User: The target is the late competence development protein ComFB from Kurthia. Its sequence is: MEQTVPLVNVTEEIVRGTVRFLLNGPEYPMYCSCAKCEAKISAIALNHLQSHYVVTAEDRDRAFEYLRQQAQLAELNRQVIHAIHIIGQNTHKSE

The starting binder is a nanobody: QVQLVESGGGLVQAGDSLRLSCAASGRTSSILNMAWFRQAPGKEREFVAAINWNIGVAYYADSVRGRFTISKDNAKNTVNLRMNSLKSEDTAIYYCAANLGAYVNSYNREDAYNYWGQGTQVTVSS

Folding the sequences together gives this model.
């Protein structure tokens, strides 16, 4: 294997993508979706979740499969929703 | 690499229902979002619906909200678009799209998606 070998945390990849999807959707219209707010929400969620670092595409696929099992998925999603509500709509409303 | 194949298109009457399916194959484990787009003759391709594979939340274009439902089947790596109360303006080629593992700022933009199907024709006669 002669190409760059990325170090990837699959938990972070899923969390950040899920947070961004939700913040850009109609369910949270009063929430700020800027990069800073996304990062704050993601950090709160990730600090309560187990990381899954991988270096190959094969292991990345396996980590996605594992994290999408019902128990892991439910916990990941619960932490994301909780983190959104912790940050709340007030981050950019004080103006 | 991911391959997407749409099915379920056809000719229907206004007011009818139709169900499209999109089957994903290949390295599908890291699919994060899937979407439907459509392109009517002489028009640009436009967003229809998207679903996040992880949390299962779906979003819709205003023109289809309340009539169309996107859903996923994790076991079969498929996404479906149930289209109710079809109108002649729904006539288009419908495309399935997916992105893998990268996070996406704009679920309703074409450039958010790396993989595309060949399309399936839906024709709604007035």
């Amino acid at each position: 294997m002669e190409q760059t070998v990325p170090l990837v945390n699959v938990t972070e990849e899923i969390v950040r993508g899920t947070v961004r999807f939700l913040l850009n959707g109609p369910e949270y219209p009063m929430y700020c979706s800027c990069a800073k707010c996304e990062a704050k929400i993601s950090a709160i969620a990730l600090n309560h979740l187990q990381s899954h670092y991988v270096v190959t595409a094969e292991d990345r696929d396996r980590a996605f499969e594992y994290l999408r099992q019902q128990a892991q998925l439910a916990e990941l999603n619960r932490q994301v929703i909780h983190a959104i509500h912790i940050i709340g709509q007030n981050t950019h409303k004080s103006e | 690499q991911v391959q997407l194949v749409e099915s379920g298109g056809g000719l229907v009457q206004a007011g009818d229902s139709l169900r499209l399916s999109c089957a994903a194959s290949g390295r599908t484990s890291s699919i994060l979002n899937m979407a439907w787009f459509r392109q009517a003759p002489g028009k640009e391709r436009e967003f229809v619906a998207a679903i996040n594979w992880n949390i299962g939340v779906a979003y819709y274009a205003d023109s289809v909200r309340g009539r169309f439902t996107i859903s996923k089947d994790n076991a079969k790596n498929t996404v479906n678009l149930r289209m109710n109360s079809l109108k002649s303006e729904d006539t288009a080629i419908y495309y399935c799209a997916a992105n893998l593992g990268a996070y996406v700022n704009s679920y309703n933009r074409e450039d958010a998606y790396n993989y595309w199907g060949q399309g399936t024709q839906v024709t709604v006669s007035s």

Where does it sit?

Advisor: On a mostly helical face, where the target's hydrophobic I14, F21, L22, F64, L73 and I81 lie among charged residues such as R20, R60, D61 and R68. Numbering is sequential, not by antibody convention. All structures and binding effects here, however plausible, are computed rather than measured.

User: What do S29R and G101L do to the nanobody?

Advisor: S29 in CDR1 rests against target D61 and E65, its backbone hydrogen-bonding to R68, while G101 in CDR3 grazes target R60. The mutant is predicted to weaken binding. No reliable structure emerges, so crowding by the larger side chains is only a guess.

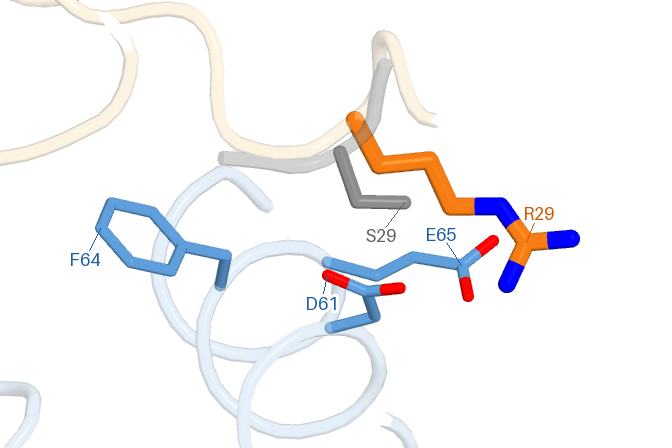
S29R beside target D61, F64 and E65, with the old side chain gray, the new one orange and target residues blue. Only one of the repeated predictions is pictured each time, with dashes for its possible hydrogen bonds; the description keeps to bonds found in a majority of the models.

User: What about Y59W with L100I?

Advisor: Y59 in CDR2 lies against target F21, G25 and P26 and hydrogen-bonds to the backbone of F21 and L22. L100 in CDR3 brushes target R60. This pair underperforms in silico. W59 loses those bonds and trades P26 for N24, while I100 gains a backbone bond to R60. Tryptophan may fit this loop poorly.

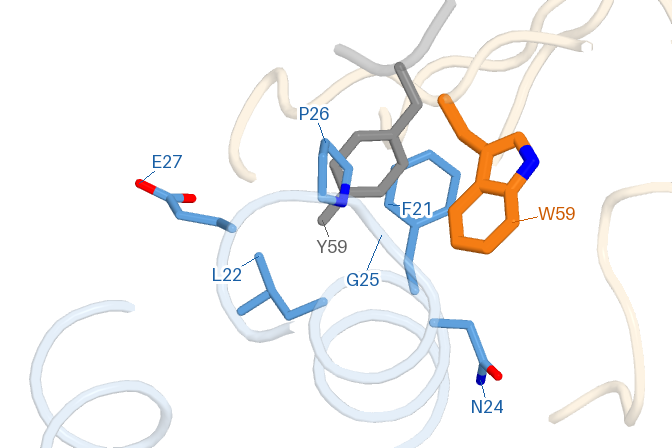
Y59W near target F21, N24, G25 and P26.

User: And L32N with Y59F?

Advisor: L32 in CDR1 only skims target E13, G17 and R68, and Y59 makes the hydrogen bonds just described. The mutations are predicted to be tolerated, with no gain, so the starting design remains the current lead. N32 makes no lasting contact, and F59 still meets target F21, G25 and P26, suggesting that the ring matters more than the hydroxyl.

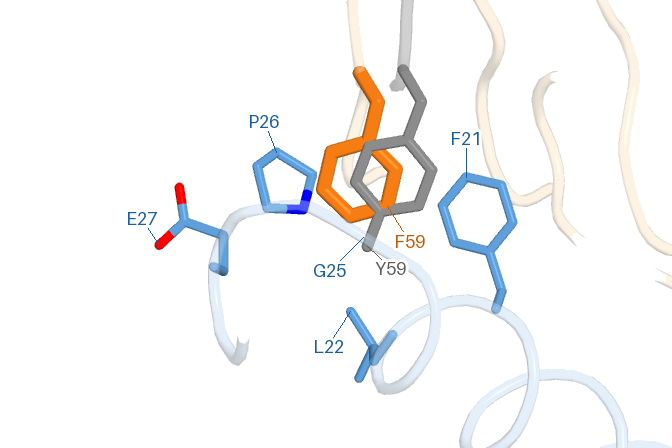
Y59F near target F21, G25 and P26.

User: How about R27Y and Y107L?

Advisor: R27 in CDR1 forms a salt bridge with target D61, and Y107 in CDR3 contacts target F21 and N24. The pair is expected to hurt. Its placement is uncertain, but losing either the positive charge or the ring at 107 could be responsible.

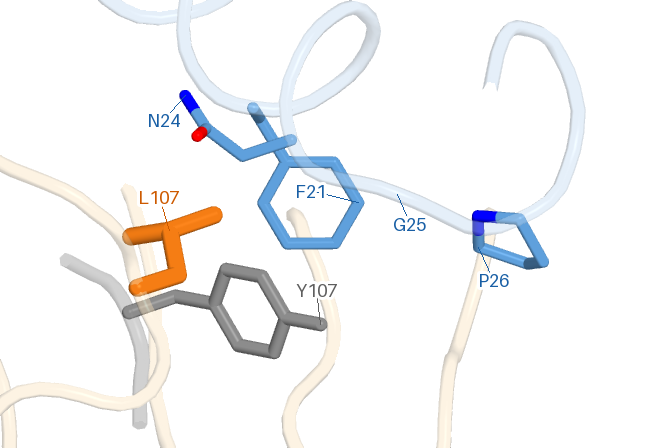
Y107L beside target F21 and N24.

User: L32R with N33F?

Advisor: In CDR1, L32 makes only glancing contacts, while N33 leans on target F21. This mutant is predicted to be very damaging. It cannot be placed with confidence; perhaps two bulky neighbours overfill the space.

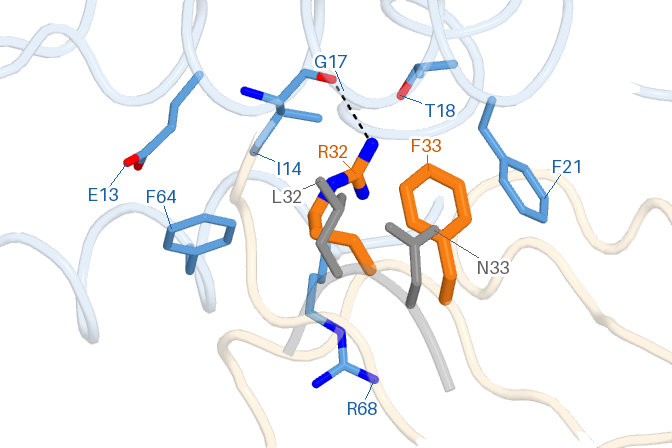
L32R and N33F near target E13, G17, F21 and R68.

User: What happens with S29A and N54F?

Advisor: S29 meets target D61, E65 and R68. N54 in CDR2 touches target I14 and L73 and hydrogen-bonds to N77 through both side chain and backbone. The mutant is predicted to strengthen binding and becomes the current lead. A29 keeps serine's contacts. F54 gives up the side-chain bond but adds target F64 and R68, plausibly filling a hydrophobic pocket, though neither mutation is tested alone.

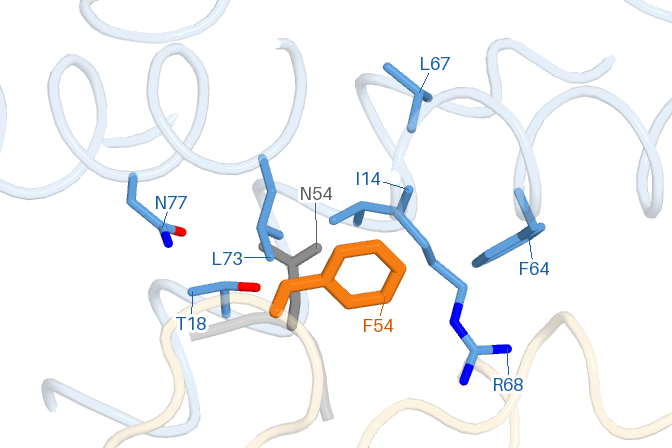
N54F among target I14, F64, R68, L73 and N77.

User: And S30Y with L32I?

Advisor: These CDR1 residues now touch target F64 and G17, respectively. The mutations are predicted to be harmful. I32 still meets G17, and Y30 adds hydrogen bonds to target A57 and D61, but binder R27 and A29 lose theirs to target A57 and R68. The large ring may displace its own loop.

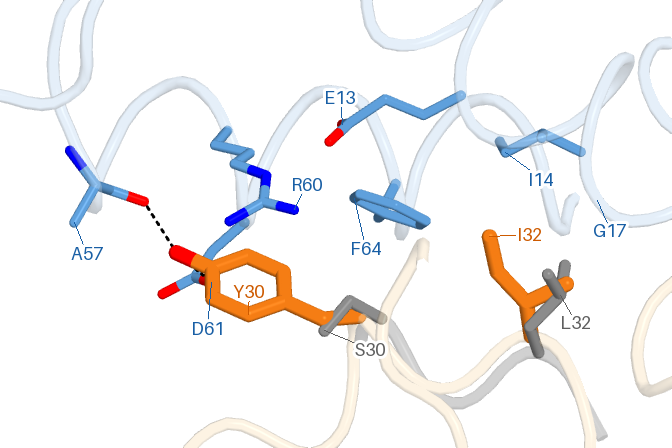
S30Y and L32I near target G17, A57, D61 and F64.

User: What of I55R and N105L?

Advisor: I55 in CDR2 nestles among target T18, L22, N77 and I81, while the backbone of N105 in CDR3 bonds to target N24. Binding is predicted to weaken sharply. There is no dependable model of the complex, but burying a charge in that largely nonpolar patch is a likely cost.

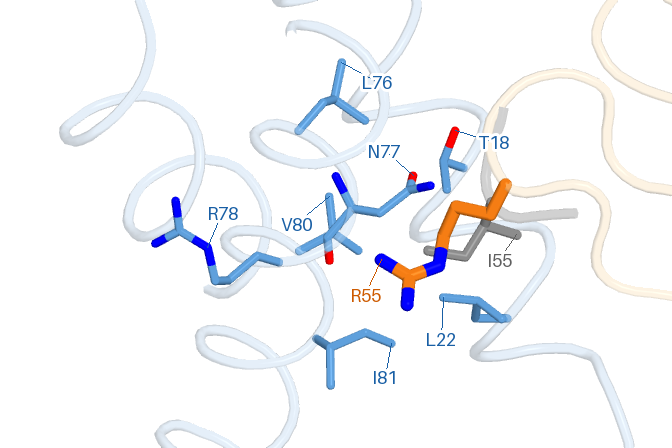
I55R, overlaid on the earlier design's pose, near target T18, L22, N77 and I81.

User: F54N together with I55L?

Advisor: F54 contacts target I14, F64, R68 and L73, next to the patch that holds binder I55. The mutant underperforms the current lead in silico. N54 keeps only L73 of those four, and L55 no longer reaches target I81. Reduced hydrophobic packing is the probable cause.

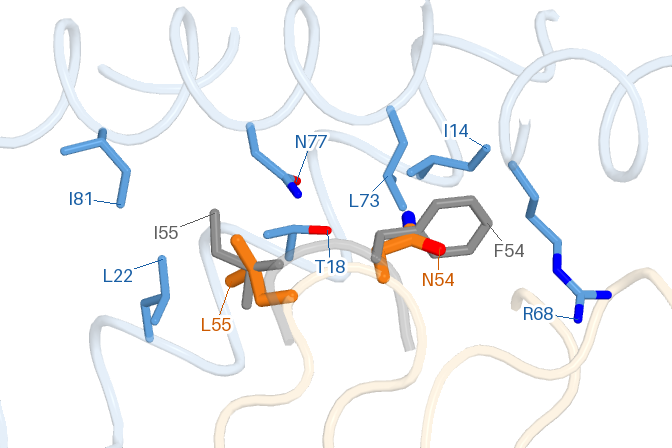
F54N and I55L near target I14, L22, L73 and I81.

User: How do N52F and E110L fare?

Advisor: N52 in CDR2 sits against target F21, and E110 in CDR3 has no stable partner on the target. They are expected to hurt. F52 adds target G17 and T18, and L110 stays unengaged, but binder I55 loses target I81. The new ring may nudge CDR2 out of place.

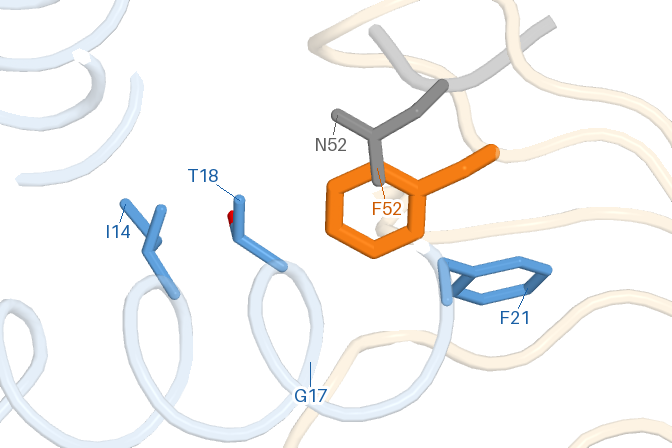
N52F beside target G17, T18 and F21.

User: And R27D with S30Q?

Advisor: R27 pairs with target D61 and bonds to the backbone of A57, while S30 touches target F64. This combination is predicted to weaken binding. Q30 gains hydrogen bonds to target R60 and D61, but D27 disengages, so the lost salt bridge may outweigh them.

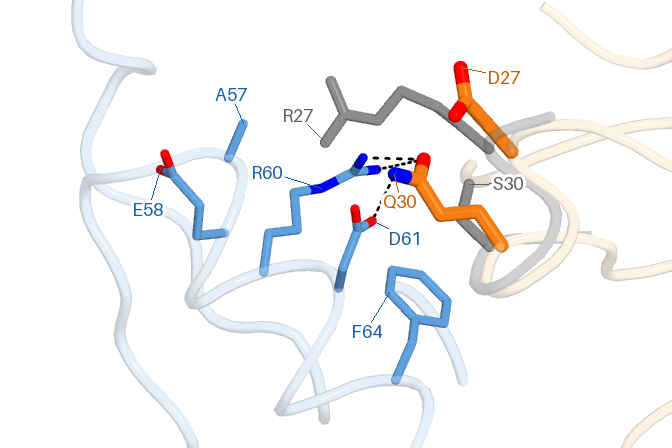
S30Q and R27D near target A57, R60, D61 and F64.

User: What about T28E and A102Y?

Advisor: T28 in CDR1 grazes target R68, and A102 in CDR3 makes no consistent contact. The pair is predicted to be advantageous and is carried forward. E28 bonds to R68 through its backbone. Y102 lies against target R16 and R20 and hydrogen-bonds to R20 and E38, which may help by widening the interface.

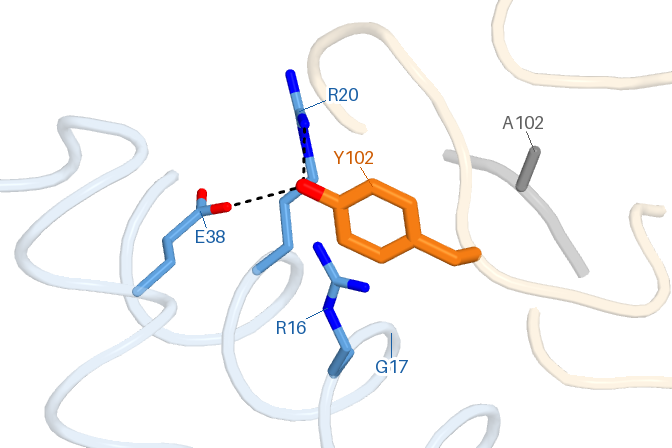
A102Y near target R16, R20 and E38.

User: W53L with V57I?

Advisor: In CDR2, W53 rests on target R68 and V57 on target L22. The mutant outperforms the current lead in silico and replaces it. L53 has no persistent contact, I57 shifts to target E27, and binder Y59 loses its bond to target L22. These contacts do not explain the gain.

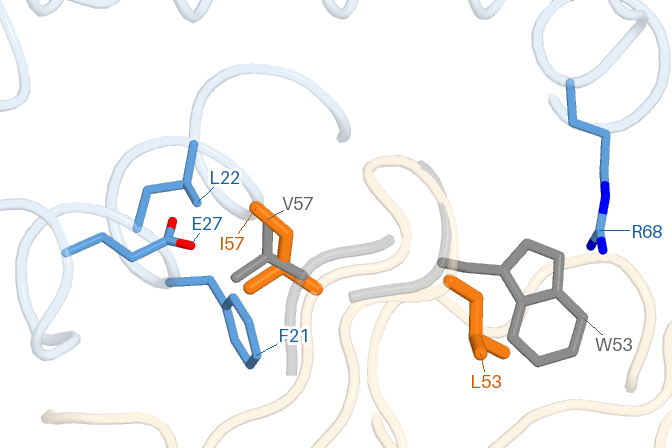
V57I and W53L near target L22, E27 and R68.

User: What do I55L and V104Y do?

Advisor: I55 still touches target T18, L22, N77 and I81, and V104 in CDR3 brushes target R20. They are predicted to be very harmful. L55 keeps the same partners and Y104 gains a backbone bond to R20, while binder A29 and I57 lose target E65 and E27. Such modest shifts leave the large drop unexplained.

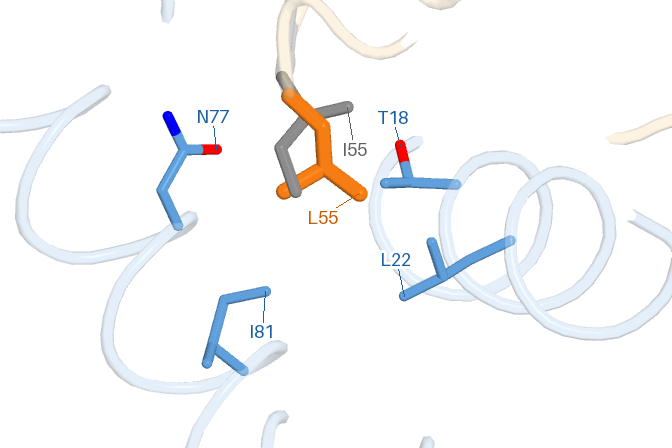
I55L among target T18, L22, N77 and I81.

User: And I55L with N33V?

Advisor: I55 occupies that same patch, and N33 now only skims target F21. This mutant is expected to hurt badly. V33 settles against F21, but L55 misses target I81, and binder F54 loses its backbone bond to target N77. Leucine's different branching may seat CDR2 less well, though it is never tested alone.

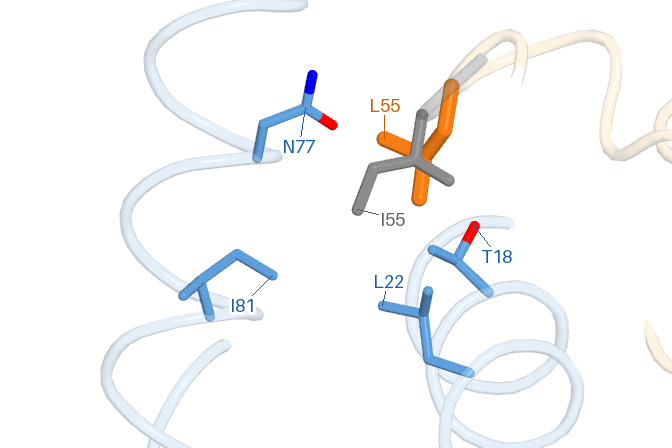
I55L beside target T18, L22, N77 and I81.

User: How about I55H and Y107T?

Advisor: I55 fills its largely nonpolar patch, while Y107 lies along target F21, N24 and G25 and bonds to the N24 backbone. The mutant underperforms by a wide margin in silico. Its binding mode is unresolved, but both mutations plausibly sacrifice hydrophobic packing.

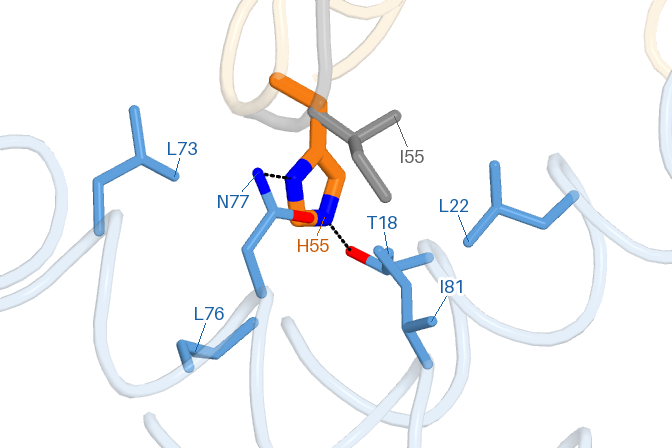
I55H near target T18, L22, N77 and I81.

User: Which design is best overall?

Advisor: The one carrying T28E, S29A, W53L, N54F, V57I and A102Y: QVQLVESGGGLVQAGDSLRLSCAASGREASILNMAWFRQAPGKEREFVAAINLFIGIAYYADSVRGRFTISKDNAKNTVNLRMNSLKSEDTAIYYCAANLGYYVNSYNREDAYNYWGQGTQVTVSS

It far outperforms the start in silico, and its interface is predicted with moderate confidence.

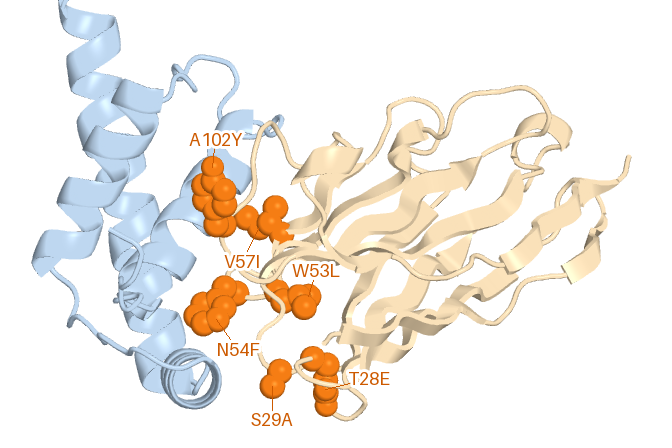
The final complex, with the target pale blue, the binder pale orange and side chains that differ from the start as orange spheres.

User: What does this target want from a binder?

Advisor: The predictions favor a hydrophobic centre in CDR2: phenylalanine at 54 against target I14, F64, L67, L73 and L76, and isoleucine at 55 against target T18, L22 and I81. Around it, they favor aromatic rings at 59 and 107 over target F21 and G25, arginine at 27 opposite target D61, and small residues at 29 and 30. Tyrosine at 102 may help, although its contacts do not persist in the final model.

They disfavor replacing binder I55, even with leucine, and adding bulk at 29, 30, 33 or 52. Extra hydrogen bonds often fail to offset lost contacts. Because the mutations come in pairs, each single-position preference remains an inference.